Student: The target is a P27 family phage terminase small subunit from Desulfosarcinaceae.

Target sequence: MKPNPKWHKETTQFFKTLHQTWQFPDDEQRVVMATCQNLDLFWKATDQIEQAGMTFVTEAGLVRKHPACEIAKNAWAGFLAGCRLLGICQPEPDPKRGVGRPPGPGKQFAR

Starting minibinder: SNENRKRRLNFLAKTFKAMIRRLFKVKAKSAESEEDLKEFEETEGAEYESLLEAIEEIAEGKSSGTEEEDLKEMESLIESAIELLN

Co-folded model of the target and the binder:
């Protein structure tokens, strides 16, 4: 899979390091891309917060939290959920291999 | 093996620390006065530094936990850090 060219530099670096660290089978590539999309949204949402501040004043004069704060929180949660689904937050299984063991998922060392 | 454990923990630690540093930076930039910034740094800044230290100690292998325990602790630390946006 190729990184999305629209991703934040930090997201692209994470994607590259992820594939340098682990090898993921084809059926997990959609989870990889979704995980990276959540991380990217986190970086972009925090960029908006940095530029605009965490709060703003409405036309009615009310102080409200910037919508990007909620976006960043949801993206953070989605990123962690993706990491768990990819198995990178879990210990590696015992490396013992026996006769008849099917090819494992892509949680083995990258080349 | 210990090398696999270190690779996984270091990878997660680098990413989580970067995300936590980002949260702290944007929260600090939102301070409305020099007094508010000082209060933030003295209170939430202390929590921020403790989170970064705890993550680094896990990544360096200075904890006495198993890999599963270290990973769960690191997840707990990162889950709590998002509260800086509250």
């Amino acid at each position: 899979m190729k990184p999305n060219p629209k991703w934040h530099k930090e997201t692209t670096q994470f994607f590259k390091t992820l594939h340098q660290t682990w090898q993921f089978p084809d059926d997990e590539q959609r989870v990889v891309m979704a995980t990276c999309q959540n991380l990217d949204l986190f970086w972009k949402a925090t960029d908006q917060i940095e530029q605009a501040g965490m709060t703003f004043v409405t036309e009615a004069g009310l102080v409200r939290k910037h919508p990007a704060c909620e976006i960043a929180k949801n993206a953070w949660a989605g990123f962690l959920a993706g990491c768990r689904l990819l198995g990178i937050c879990q210990p590696e299984p015992d490396p013992k291999r026996g006769v008849g063991r099917p090819p494992g998922p892509g949680k083995q060392f990258a080349r | 093996s210990n090398e696999n454990r270190k690779r996984r923990l270091n990878f997660l630690a680098k990413t989580f620390k970067a995300m936590i540093r980002r949260l702290f930076k944007v929260k600090a930039k939102s301070a409305e006065s020099e007094e508010d910034l000082k209060e933030f740094e003295e209170t939430e800044g202390a929590e921020y530094e403790s989170l970064l230290e705890a993550i680094e100690e896990i990544a360096e292998g200075k904890s006495s936990g198993t890999e599963e325990e270290d990973l769960k602790e690191m997840e707990s630390l990162i889950e709590s850090a998002i509260e800086l946006l509250n």

Tutor: All structures here, and all verdicts on binding, are computed rather than measured.

Student: Round one mutates the binder with N4->R, R22->K, V26->I and I78->M. On the target, the old residues respectively touch E92; F42, W43, T46, D47 and E50; T46, I49 and E50; and W76 and L80. What happens?

Tutor: This outperforms the start in silico and becomes the baseline. R4 gains a salt bridge to target E92, I26 reaches target M54, K22 keeps its salt bridges, and M78 preserves its contacts. Added charge pairing and packing may help, but no mutation is isolated.

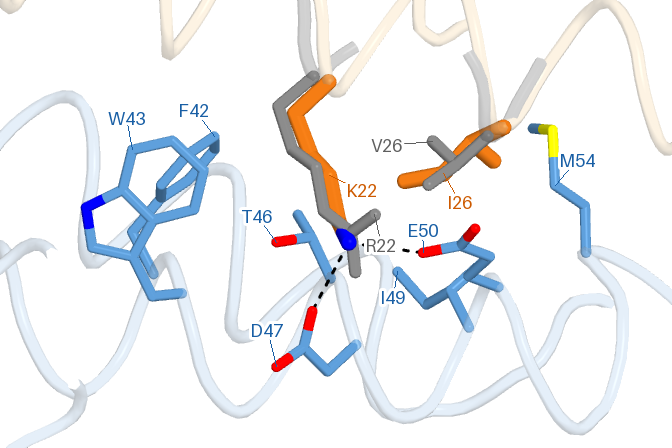
R22->K and V26->I by target D47, E50 and M54, with old side chains gray, new ones orange and target residues blue. In every panel, a dashed line is a polar contact in that particular model; only those that persist from model to model count as bonds in the text.

Student: Next come F16->Y, L23->H, K25->E and E67->K. The originals meet target F79 and L80; F42 and W76; E50; and P91.

Tutor: The design underperforms, so the baseline stays. Y16 keeps its partners, but H23 and K67 lack steady contact, and E25 faces target E50. Lost packing and repulsion between acids are plausible causes.

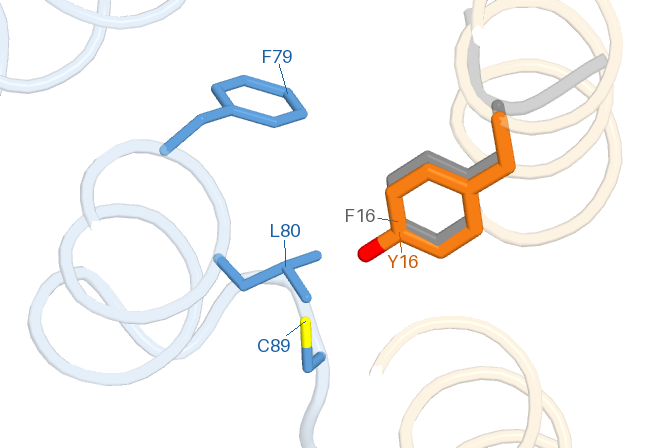
F16->Y beside target F79 and L80.

Student: What about M19->E and N86->Q? M19 nestles among target L39, F42, W43, W76 and F79, while N86 hydrogen-bonds to target K73.

Tutor: That pair underperforms in silico. E19 has the same neighbours, probably burying a charge in a greasy pocket. Q86 switches to the backbone of target K65.

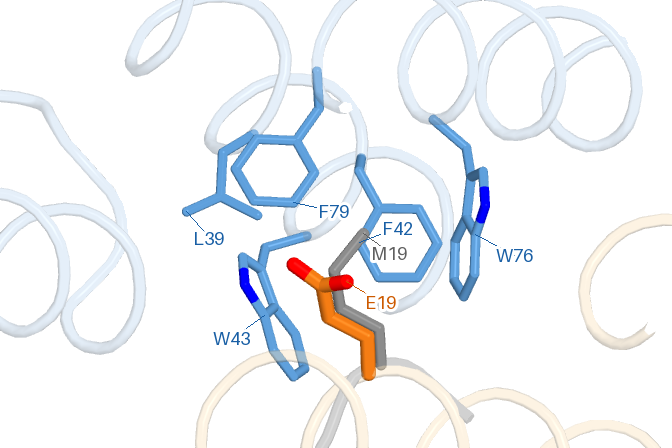
M19->E among target L39, F42, W43, W76 and F79.

Student: And M19->F in that pocket, with E67->G, where the glutamate rests on target P91?

Tutor: It underperforms by a wide margin. F19 retains only target F42 and W76, and neighbouring binder residues lose contacts, suggesting a rigid ring fits less well than flexible methionine. Glycine may also destabilize its helix.

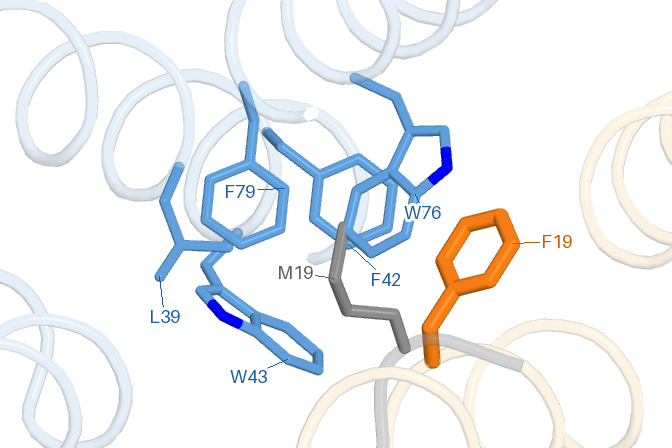
M19->F with target F42, W76 and F79.

Student: Round five brings T15->I, K29->Y, L71->F and L85->Q. Their current target partners are F14 and F79; E50; C89 through P91; and K73.

Tutor: It comes out about level, and the baseline stays. I15 adds target L39 and F71 keeps its partners, while Y29 loses a salt bridge and Q85 only grazes the target. Gains and losses may cancel.

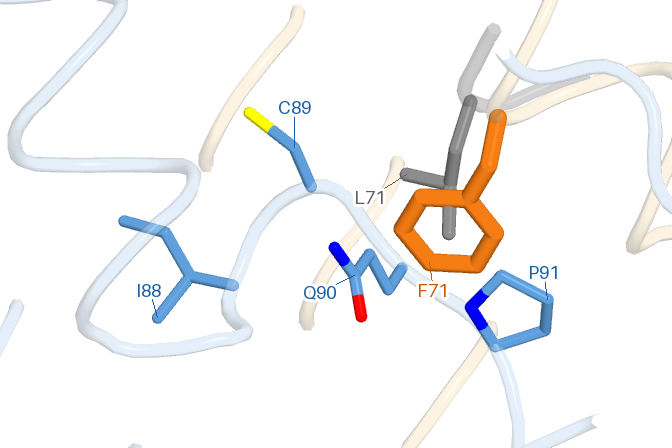
L71->F against target C89, Q90 and P91.

Student: How about I20->V, K22->Y, I26->M and I82->V? I20 brushes target W76, K22 pairs with target D47 and E50, I26 lies against target I49 and M54, and I82 against target K73 and W76.

Tutor: This underperforms heavily. No reliable binding arrangement is predicted, so contacts cannot explain why.

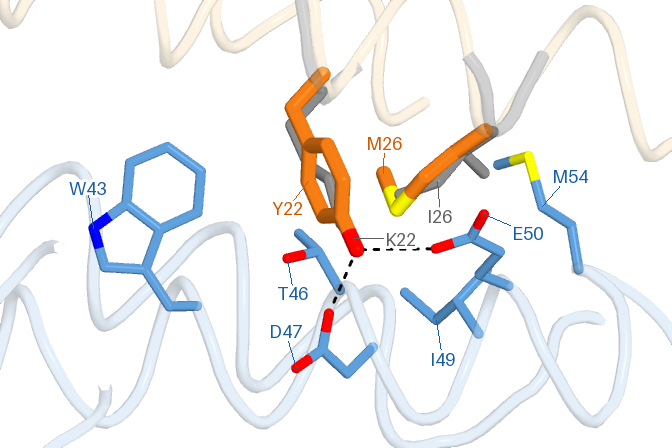
K22->Y and I26->M near target D47, I49 and E50.

Student: Then E75->A and L85->V? E75 touches target R84 and C89, and L85 touches target K73.

Tutor: In silico, they underperform. A75 hardly reaches the target, though V85 still meets target K73. Shorter side chains may loosen the third helix's fit.

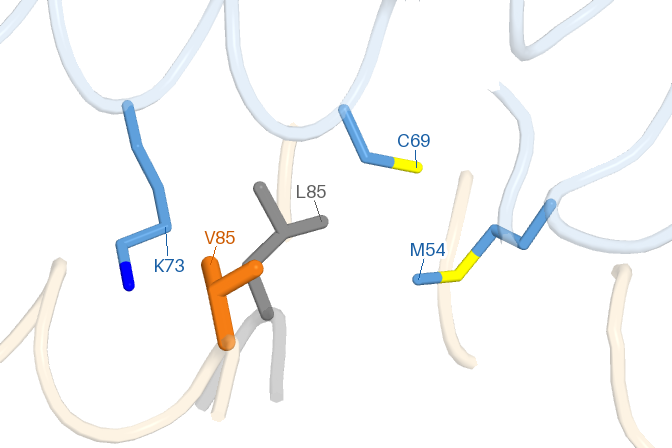
L85->V near target M54, C69 and K73.

Student: Round eight has K22->E, K27->R, E67->L and I82->E. The originals contact target D47 and E50; M54; P91; and K73 and W76.

Tutor: The variant underperforms. Packing largely survives, but E22 now sits beside target D47 and E50, likely turning attraction into repulsion.

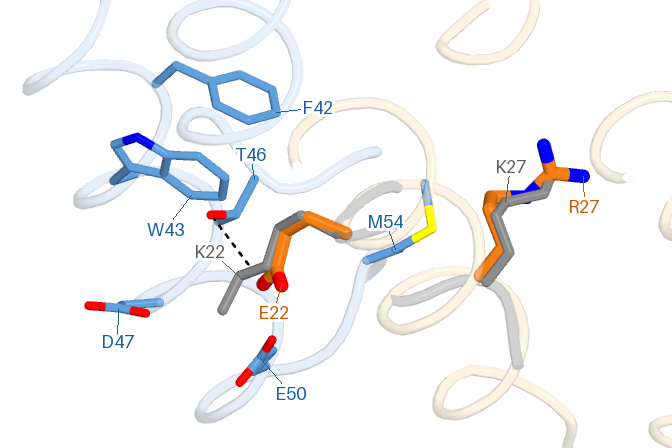
K22->E and K27->R with target D47, E50 and M54.

Student: What of E73->K and L84->K? Neither binder residue steadily touches the target.

Tutor: Together they outperform the baseline in silico, and both are carried forward. Binder K73 still makes no steady contact, and K84 just skims target M54. Elsewhere, F16 shifts from target F79 to W76, but the contacts offer no clear explanation.

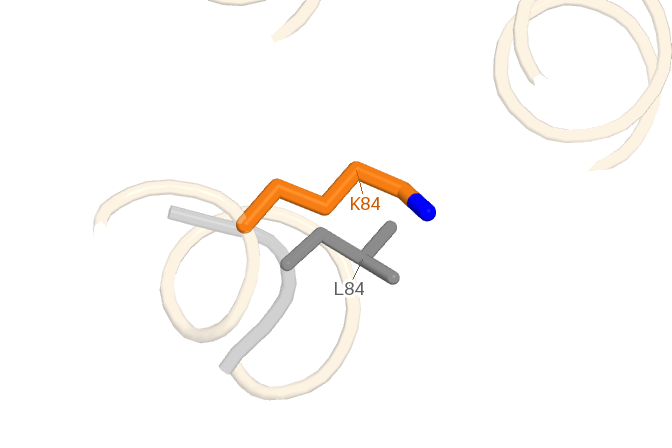
L84->K, with no target residue near enough to draw.

Student: On that baseline, what about A18->L and L85->V? Binder A18 touches target W43, while L85 meets target K73 and has a backbone hydrogen bond with target K65.

Tutor: The result underperforms. The new leucine gains no partner, and V85 loses both interactions. Valine appears here in both this setback and round seven's, so it may fit poorly.

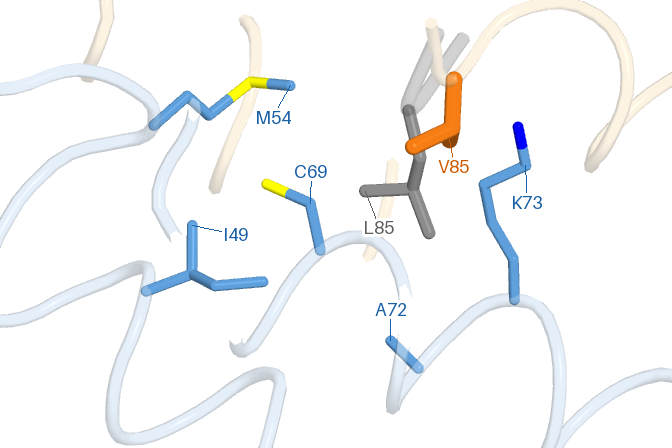
L85->V by target M54, C69 and K73.

Student: Next are R7->P, I26->H, E79->R and I82->L. R7 grazes target T21, I26 covers target I49 and E50, E79 hydrogen-bonds to target W76, and I82 touches target F42, K73 and W76.

Tutor: These underperform badly. H26 gains a hydrogen bond but loses target E50, L82 trades target F42 for A77, and R79 approaches target R84. Charge repulsion and a helix-breaking proline are likely liabilities.

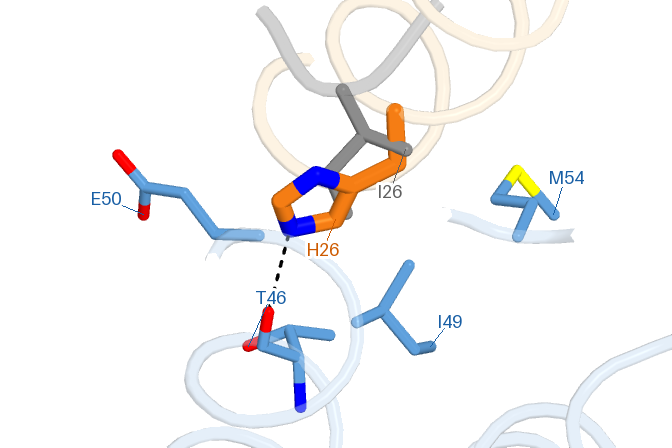
I26->H among target T46, I49, E50 and M54.

Student: And S1->A, R4->Y, K25->I and E79->A? The first two lightly touch target E92, K25 pairs with target E50, and E79 bonds to target W76.

Tutor: The set underperforms in silico. Y4 finds a hydrogen bond to target W22, but losing the salt bridge at binder position 25 and the hydrogen bond at 79 may outweigh it.

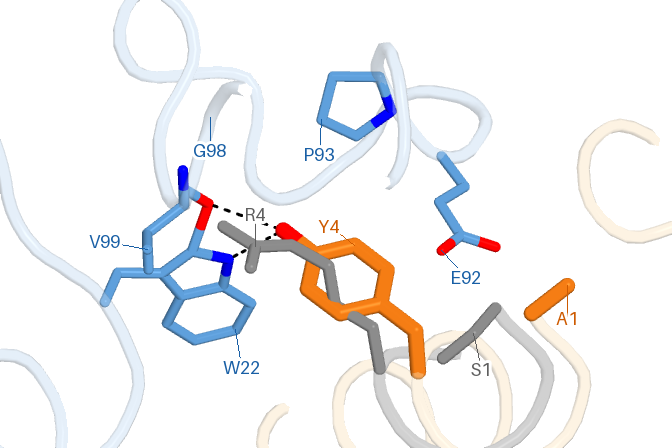
R4->Y and S1->A near target W22, E92 and P93.

Student: Round thirteen makes R4->V, K22->Q, E68->M and I82->T. Their target neighbours include E92; D47 and E50; P91; and F42, K73 and W76.

Tutor: It underperforms too. Q22 hydrogen-bonds to target T46 and D47 but cannot form salt bridges, and T82 keeps only target W76. Both losses could matter.

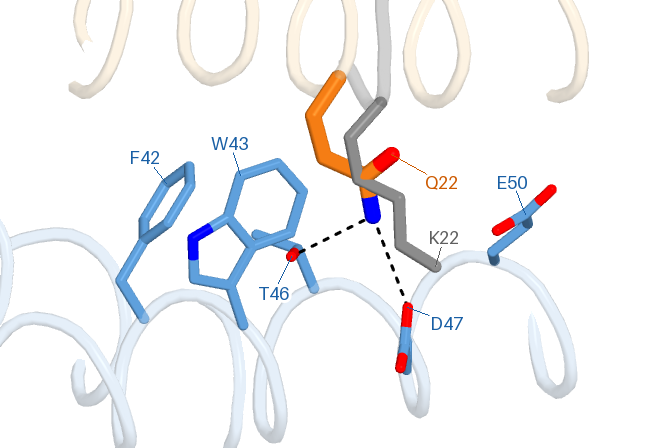
K22->Q beside target T46, D47 and E50.

Student: What about T15->N, F16->I, K22->E and E79->K? The originals meet target F14 and F79; W76; D47 and E50; and W76 again.

Tutor: Here the design underperforms sharply. N15 loses target F79, and I16 has no steady contact. E22 confronts the target's acids and K79 its R84, so repulsion probably compounds poorer packing.

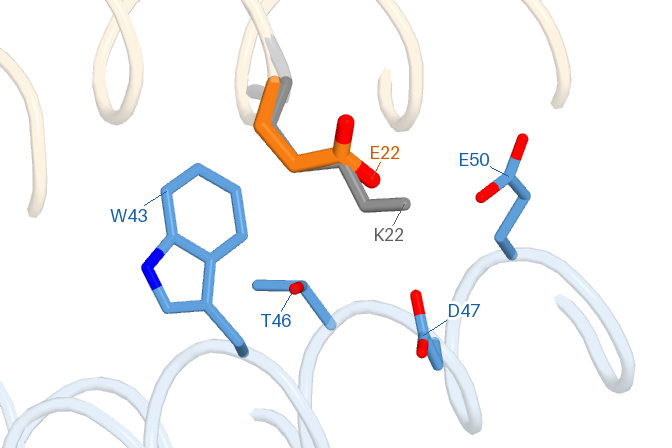
K22->E by target W43, T46, D47 and E50.

Student: Now F11->N, L12->M, A18->H and L85->M. F11 sits among target F14, T17, L18 and W22; the others touch target C89, W43, and K65 with K73.

Tutor: They underperform the baseline. N11 and H18 gain hydrogen bonds to target T21 and E10, but N11 leaves target F14, L18 and W22. Polar contacts seemingly cannot replace that aromatic packing.

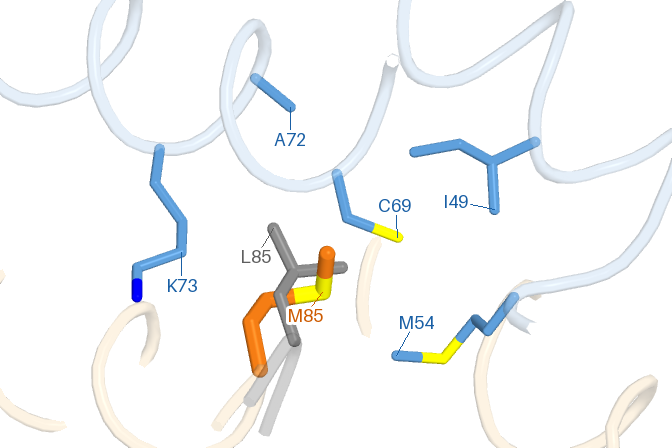
L85->M near target M54, C69 and K73.

Student: How do K84->I and L85->E fare? K84 skims target M54, and L85 meets target K65 and K73.

Tutor: In silico, the pair underperforms. I84 has no steady contact, and E85 forms a salt bridge with target K65 but leaves K73. The bridge may not repay the lost packing and backbone bond.

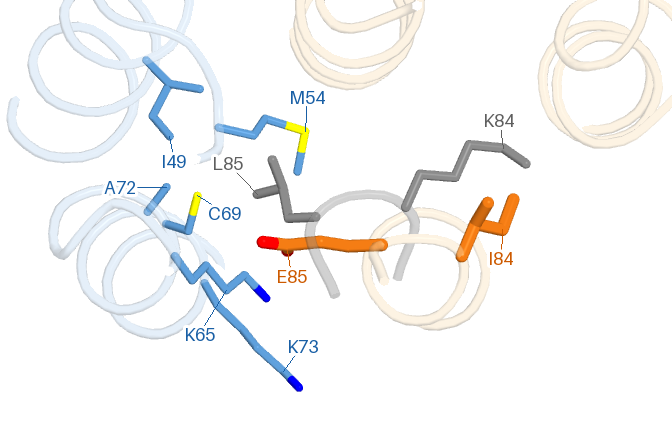
L85->E and K84->I with target M54, K65 and K73.

Student: Then R4->E, R8->K, L12->R and L71->Q? The old residues lie by target E92; W22 and I88; C89; and C89 through P91.

Tutor: This combination underperforms. E4 nears acidic target E92, K8 loses a hydrogen bond to target I88's backbone, and Q71 loses target P91. R12 takes over that bond, apparently without making up the difference.

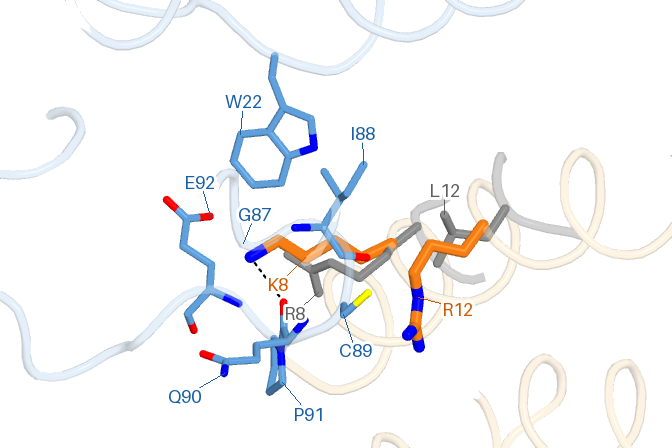
R8->K and L12->R beside target W22, I88 and C89.

Student: And K6->Q, N10->K, Y48->F and E79->D? Only E79 has a steady contact, its hydrogen bond to target W76.

Tutor: The design outperforms the baseline in silico, and all four mutations are kept. D79 preserves the bond and the negative charge, while the others still lack steady contacts. The interface leaves this gain unexplained.

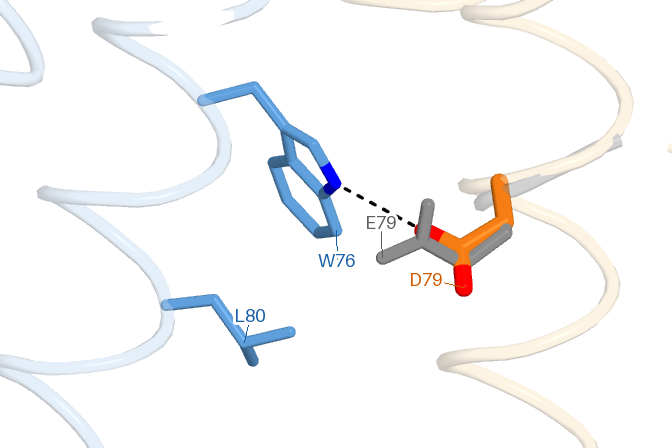
E79->D near target W76 and L80.

Student: Which design is best overall?

Tutor: That one, combining rounds one, nine and eighteen. It far outperforms the start in silico: SNERRQRRLKFLAKTFKAMIRKLFKIKAKSAESEEDLKEFEETEGAEFESLLEAIEEIAEGKSSGTEEEDLKKMESLMDSAIEKLN

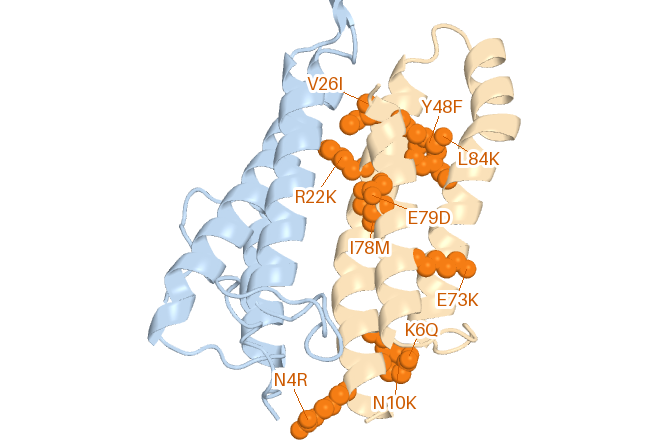
The final complex, with the target pale blue, the binder pale orange and mutated side chains as orange spheres.

Student: So what does this target want from a binder?

Tutor: The predictions favor a hydrophobic core with matched charges around it, though grouped mutations make each preference an inference. On the binder's first helix, that means aromatic F11 against target F14, L18 and W22, flexible M19 among target F42, W43, W76 and F79, and I26 by target I49 and M54. Positive residues at binder positions 22 and 25 suit the target's acidic D47 and E50 patch.

On the third helix, they favor a hydrophobic residue at 71 against target C89 through P91, an acid at 79 near target W76 and R84, and I82 and L85 by target K73. They disfavor acids at binder positions 22 and 25, positive charge at 79, a charge or rigid ring at 19, smaller side chains at 82 and 85, and probably proline or glycine within the helices.